Q: Which surface of the target does this minibinder cover? The target is a DUF5640 domain-containing protein from Bacteroides thetaiotaomicron.

Target sequence: MSNSIGGCSSDDDDWMDLDSKHLVGTWSTGTEGTHKYLKFENDGTGYYALLNGASFLTNYLFTYEISGDNINIEITYSDDGNKLKGQKKVWECLFSKDILKIKNGSEDGTYKRVE

Starting binder: SVLEALPEVARLMRKRMANGGKKTAKEAYESMSDKEKKEFRESLKEVKESGSLDEVVKELSKSFSSEQVESFKELAEEIQ

Structure prediction before any mutation:
Amino acid sequence: MSNSIGGCSSDDDDWMDLDSKHLVGTWSTGTEGTHKYLKFENDGTGYYALLNGASFLTNYLFTYEISGDNINIEITYSDDGNKLKGQKKVWECLFSKDILKIKNGSEDGTYKRVE
Amino acid sequence: SVLEALPEVARLMRKRMANGGKKTAKEAYESMSDKEKKEFRESLKEVKESGSLDEVVKELSKSFSSEQVESFKELAEEIQ
């Protein structure tokens, strides 16, 4: 109980409302083994990559919108000859200052803010 | 780390060449904002220093033409 000053929330789990200003930035599940990389930009575009070590397994560009606790995306370019282009996904999230948890889809995981 | 630099280089090339319609890596680089240019140069330097440039080339080759990939190699040699 010694120090909770670093947190902004007084809620029971430190989660906050999803908003575009705080979502913008770079997020990663780590760098060991199979890991996931997300970047959200302030112009409504983003990027997802799945890597195994230094090898890319998949990656794509997308546009996104926030709707409540969800991030709605549409893929605009994919590395497989655009097989995913036009695909829409809805990511259900838990969100805090430095943690983004995506609960569903192949992009699921707990992401930490990179810088 | 190089593992964060690799996706950043790939992201910016794809953003500007694939979605941005630029025909060469040099045109893509010139279309970047000052912030994007800095990110690209720093990430590319880390990729080159780690010996991982071939991984980016391999990834770009999946969907870019041989001319586009060659333009990326030329750009990588020009950028310090």

A: It covers a face of strands and adjoining loops, mainly with its helices 1 and 4. The target offers aromatic and aliphatic side chains at Y37, Y47, L51, F56, L61 and Y77, with charges at K39, E41 and D79. All structures and outcomes here are computed, with the modelled interface scored in place of any measurement. Each variant is compared with the baseline, the best design so far.

Q: What happens with L3N+E55W+E59V? The binder's L3 rests on target T31 and A54, and E55 grazes A54 and S55. E59 lies against F56 and hydrogen-bonds to N59, near the like-charged D79.

A: This variant is predicted to bind far worse. It has no reliable placement on the target, so its contacts cannot be read. Valine cannot make the hydrogen bond to N59, but no single swap can be blamed.

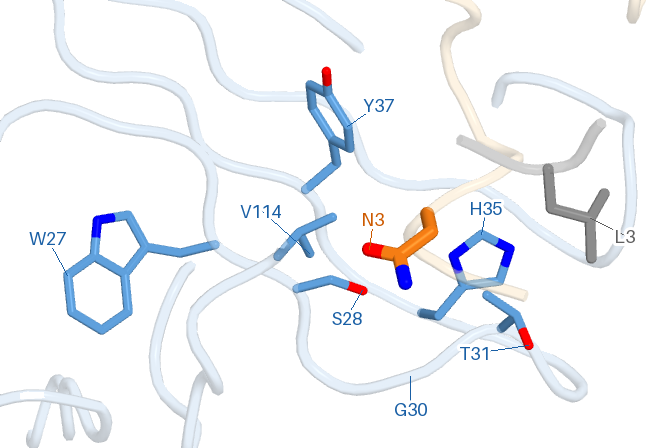
L3N, laid onto the earlier pose near target T31, H35 and Y37, with the old side chain gray, the new one orange and target residues blue. Only one of the repeated predictions is pictured each time, with dashes for its possible hydrogen bonds; the discussion ignores those that don't recur across predictions.

Q: And E8A? The binder's E8 hydrogen-bonds to target Y37 and forms a salt bridge with K39.

A: The calculation sees essentially no difference. Alanine gives up both bonds and only brushes Y37. They may be worth little, as is common when polar contacts compete with water.

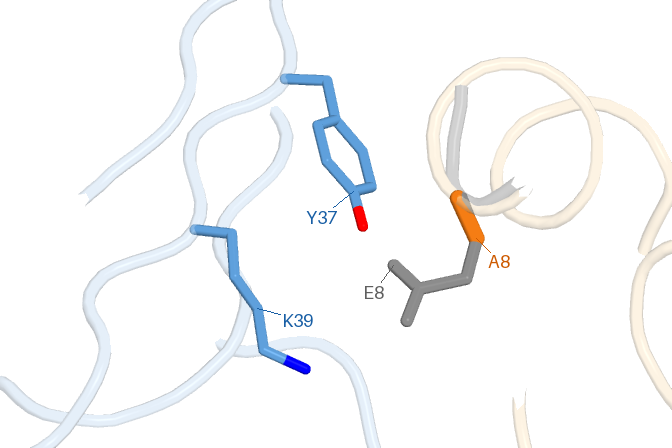
E8A beside target Y37 and K39.

Q: What about E55L+E59K+S63I? Binder E55 sits lightly by target A54 and S55, E59 contacts F56 and N59, and S63 hydrogen-bonds to Y77.

A: The combination is predicted to impair binding, and its placement is again uncertain. Lysine might seem a natural partner for target D79, but this variant does not separate its effect from those of the other swaps.

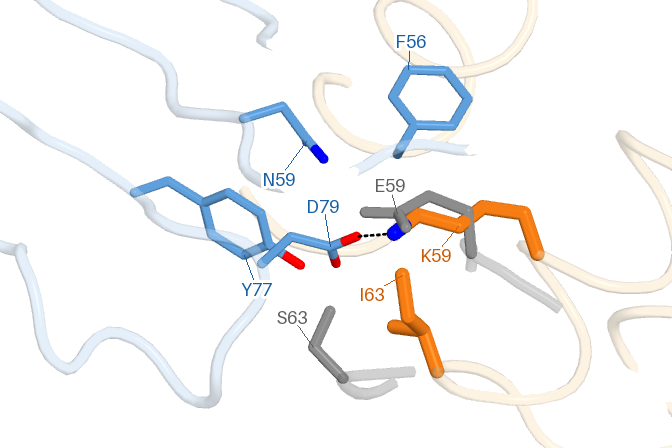
E59K and S63I with target F56, N59, Y77 and D79.

Q: How does K15E fare? Binder K15 forms a salt bridge with target E41.

A: It is a predicted loss. The new glutamate lies close to target E41 and D43, so repulsion probably replaces attraction. The bridge from binder K62 to target D79 also disappears.

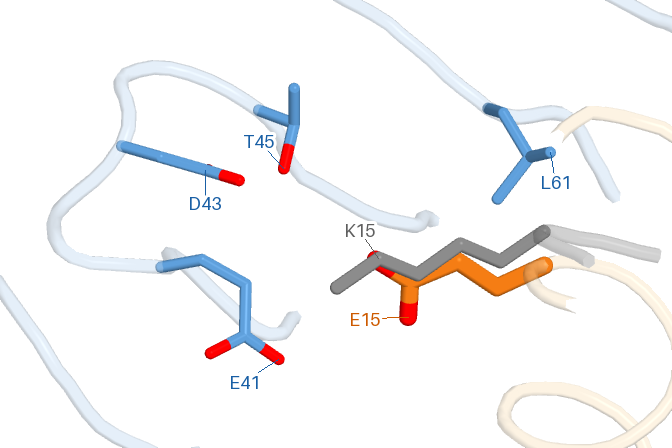
K15E near target E41 and D43.

Q: And P7A, where the binder's proline nestles against target Y37, L51 and F56?

A: The calculation disfavors it. Alanine retains only Y37, and the K62 bridge to target D79 is lost here too. The proline ring likely fills this hydrophobic patch better than a methyl group can.

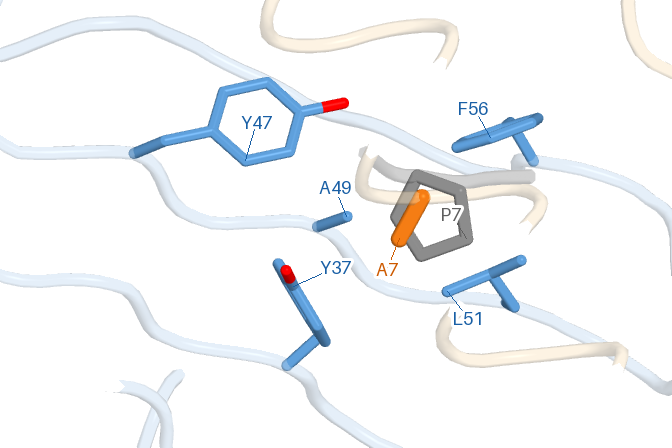
P7A among target Y37, L51 and F56.

Q: What does R11L do? Binder R11 leans on target Y47 and K39 and pairs with E41, although it shares K39's charge.

A: Predicted binding is about the same. Leucine keeps Y47, while the bridges to E41 from both position 11 and binder K15 vanish. Relief from K39 may offset that. It also suggests that K15E suffers more from repulsion than from a missing bridge.

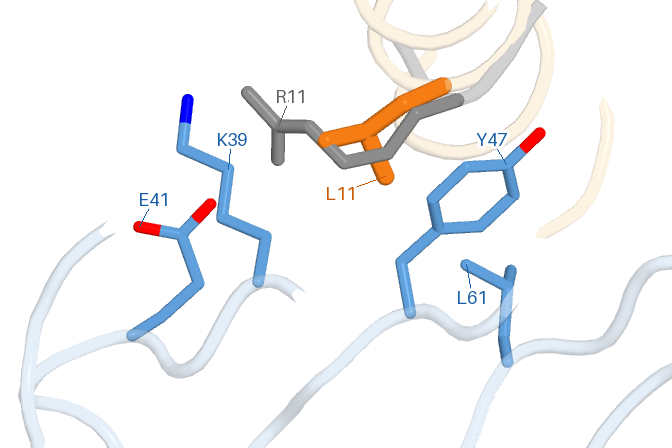
R11L with target K39, E41 and Y47.

Q: And R14K? Binder R14 hydrogen-bonds to target N59 and lies against Y77.

A: This swap brings a large predicted gain and becomes the baseline. Lysine keeps both contacts and adds a salt bridge with target D79. Binder K62 trades its own D79 bridge for packing, K15 meets target L61, and E55 settles on A54. Lysine's smaller charged tip may fit between N59, Y77 and D79 better than arginine's broad, flat one.

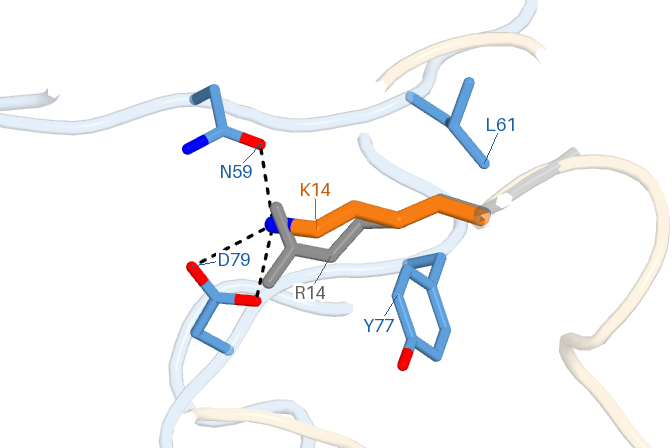
R14K with target N59, Y77 and D79.

Q: What about E55D, now that binder E55 rests on target A54?

A: The score hardly moves. Aspartate still touches A54, so the extra length of glutamate seems unnecessary.

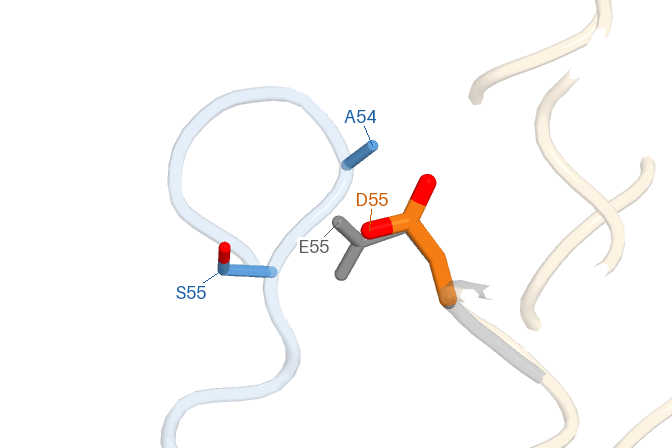
E55D beside target A54 and S55.

Q: And E59D? Binder E59 still lies on target F56 and hydrogen-bonds to N59, close to the acidic D79.

A: It is predicted to bind better, and D59 joins K14 in the baseline. Aspartate has the same partners, including the like-charged D79, so the contacts do not explain the gain. Perhaps a shorter side chain gives up less freedom in making the same hydrogen bond.

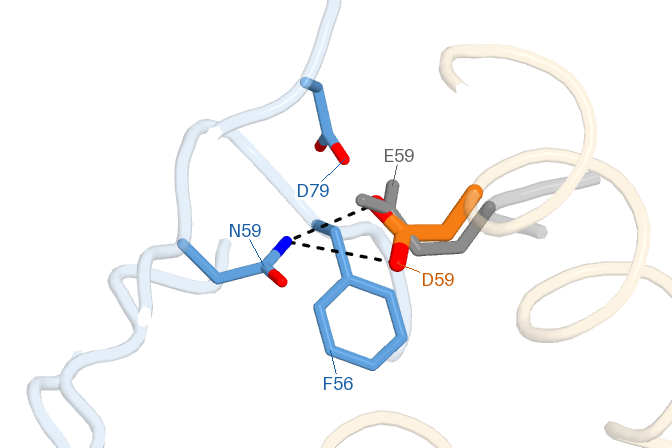
E59D with target F56, N59 and D79.

Q: How does A18P+S63I+F64I compare? Binder A18, S63 and F64 all touch target Y77, and S63 hydrogen-bonds to both Y77 and D79.

A: It is inferior by the score. P18 and I64 scarcely reach Y77, while I63 lies against Y77 and G81 without the serine's hydrogen bonds. Binder K62 replaces K14 in the bridge to D79 and loses a backbone hydrogen bond to target D80. A looser hold on Y77 is a plausible cause, and proline can distort a helix, but the swaps are not tested apart.

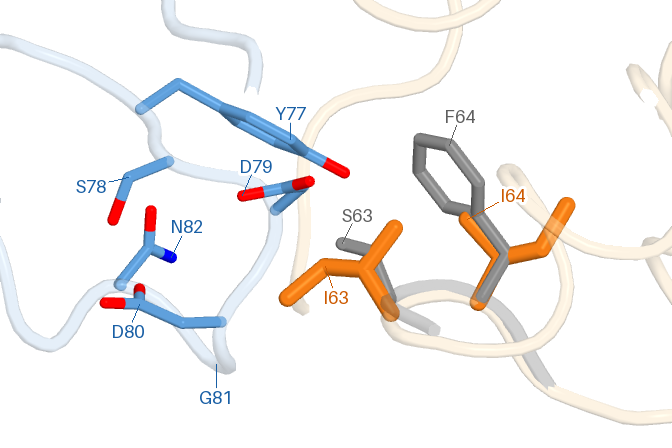
S63I and F64I near target Y77, D79 and G81.

Q: What about S63N alone, replacing that serine bonded to target Y77 and D79?

A: The prediction stays level. Asparagine keeps the Y77 hydrogen bond and adds bonds to the target backbone at S78 and G81. Again K62 takes over the D79 bridge from K14 and loses its backbone bond to D80. The new bonds may compensate, or K14's advantage may rest on more than its bridge.

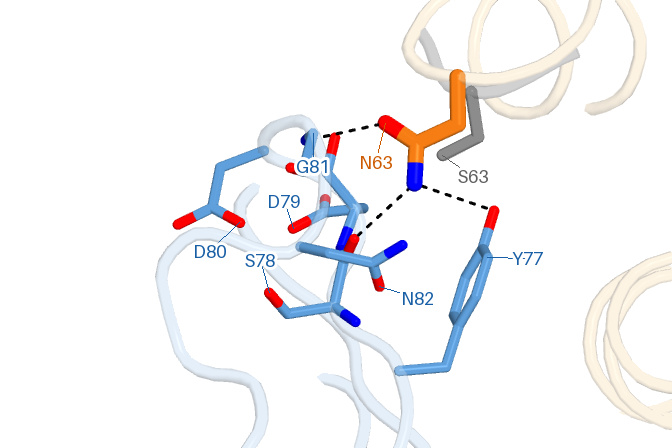
S63N with target Y77, S78, D79 and G81.

Q: And A10V+R11Y+N19L? Binder A10 touches target F56, R11 contacts K39, E41 and Y47, and N19 has no consistent partner in this baseline.

A: Together they are predicted to improve binding, and all are carried forward. V10 stays on F56. Y11 spreads across K39, E41, Y47 and L61 and hydrogen-bonds to E41, with no positive charge facing K39. L19 also reaches L61. Elsewhere, binder L6 gains target L51, P7 gains F56 and E4 bonds to S28, while F64 leaves Y77. Fuller coverage of the hydrophobic face probably helps, though the credit belongs to the group.

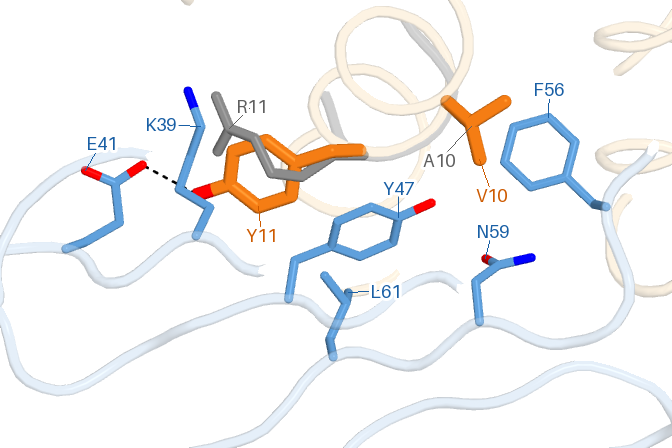
R11Y and A10V with target K39, E41, Y47, F56 and L61.

Q: What does E55I do? Binder E55 now touches target A54 and S55 and hydrogen-bonds to the latter.

A: It is neither favored nor disfavored. Isoleucine lies on A54 and F56, apparently an even exchange for the hydrogen bond. Like E55D, it points to a tolerant position.

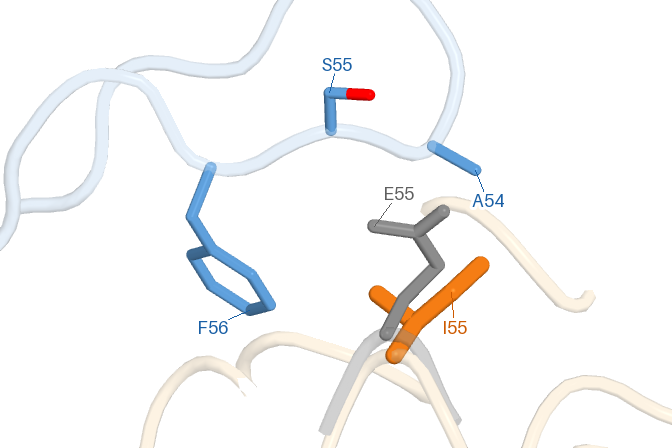
E55I beside target A54, S55 and F56.

Q: And E4Y? Binder E4 sits against target S28, T31 and V114, with a hydrogen bond to S28.

A: There is no clear predicted change. Tyrosine covers the same residues without that bond, so its ring seems to find little extra to grip.

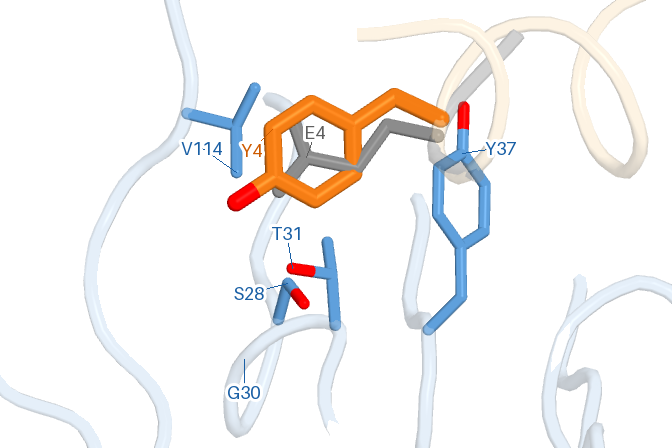
E4Y with target S28, T31 and V114.

Q: What about K62R? Binder K62 rests on target D79, and its backbone hydrogen-bonds to that of D80.

A: The two designs score about equally. Arginine keeps those contacts and adds a salt bridge with D80, but it also approaches target K83. The attraction and repulsion may cancel.

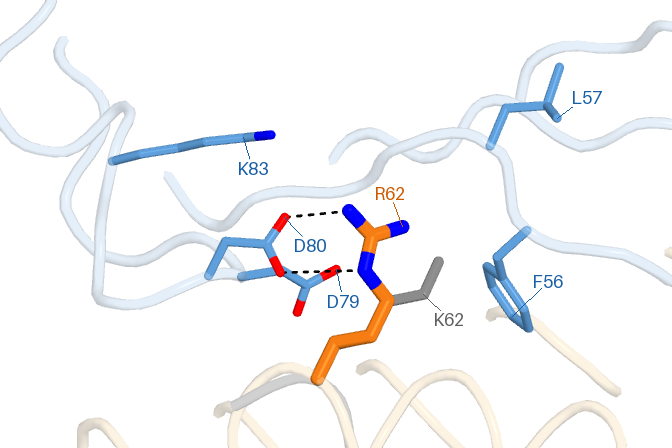
K62R near target D79, D80 and K83.

Q: And L3S, replacing the binder leucine on target T31 and A54?

A: Binding is predicted to be much the same. Serine leaves A54 but stays on T31 and hydrogen-bonds to its backbone. The bonds from binder E4 to target S28 and from E39 to K39 drop out. Leucine thus appears dispensable, which hints that losing it does not alone explain the L3N+E55W+E59V result.

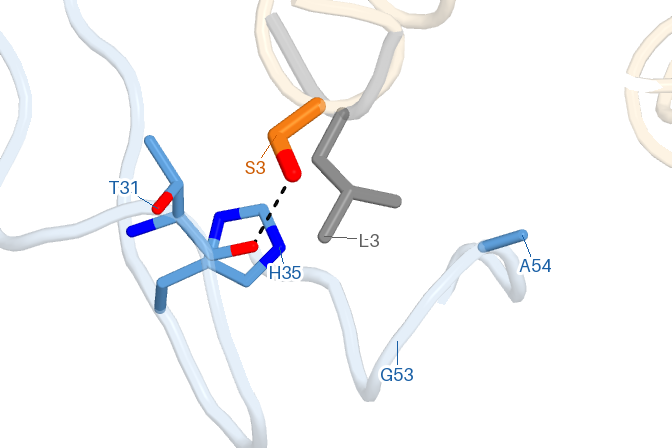
L3S beside target T31 and A54.

Q: Which design comes out best overall?

A: The one carrying A10V+R11Y+R14K+N19L+E59D. It is predicted to bind far better than the start, with a confidently modelled interface.

Its sequence is: SVLEALPEVVYLMKKRMALGGKKTAKEAYESMSDKEKKEFRESLKEVKESGSLDEVVKDLSKSFSSEQVESFKELAEEIQ

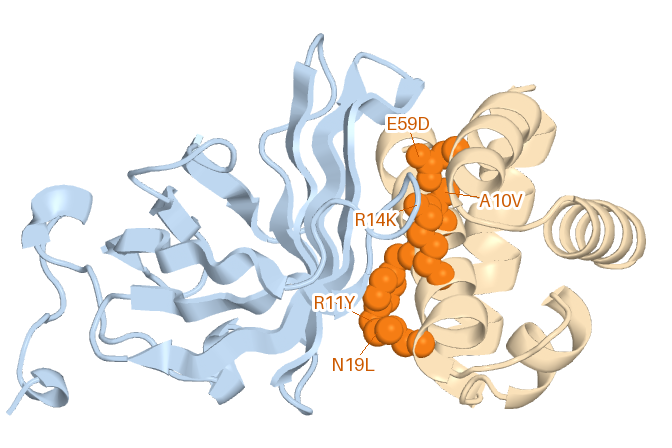
The final complex, with the target pale blue, the binder pale orange and side chains that differ from the start as orange spheres.

Q: So what does this target want from a binder?

A: The predictions favor helix 1 closely covering the hydrophobic face. Binder P7 suits target Y37, L51 and F56, with L6 alongside. V10 on F56, Y11 across Y47 and L61, and L19 on L61 are favored as a set.

Around target N59, Y77 and D79, fit seems to matter as much as charge: the calculation prefers lysine to arginine at binder position 14 and aspartate to glutamate at 59. Serine or asparagine at 63 supplies a hydrogen bond to Y77. Positions 3, 4, 8, 55 and 62 tolerate the single swaps tried, without predicted benefit.

The predictions argue against shrinking P7 to alanine or putting an acid at 15, opposite target E41 and D43. Less certainly, since the swaps come in groups, they discourage stripping the hydrogen-bonding groups from 59 and 63 or loosening the packing around Y77.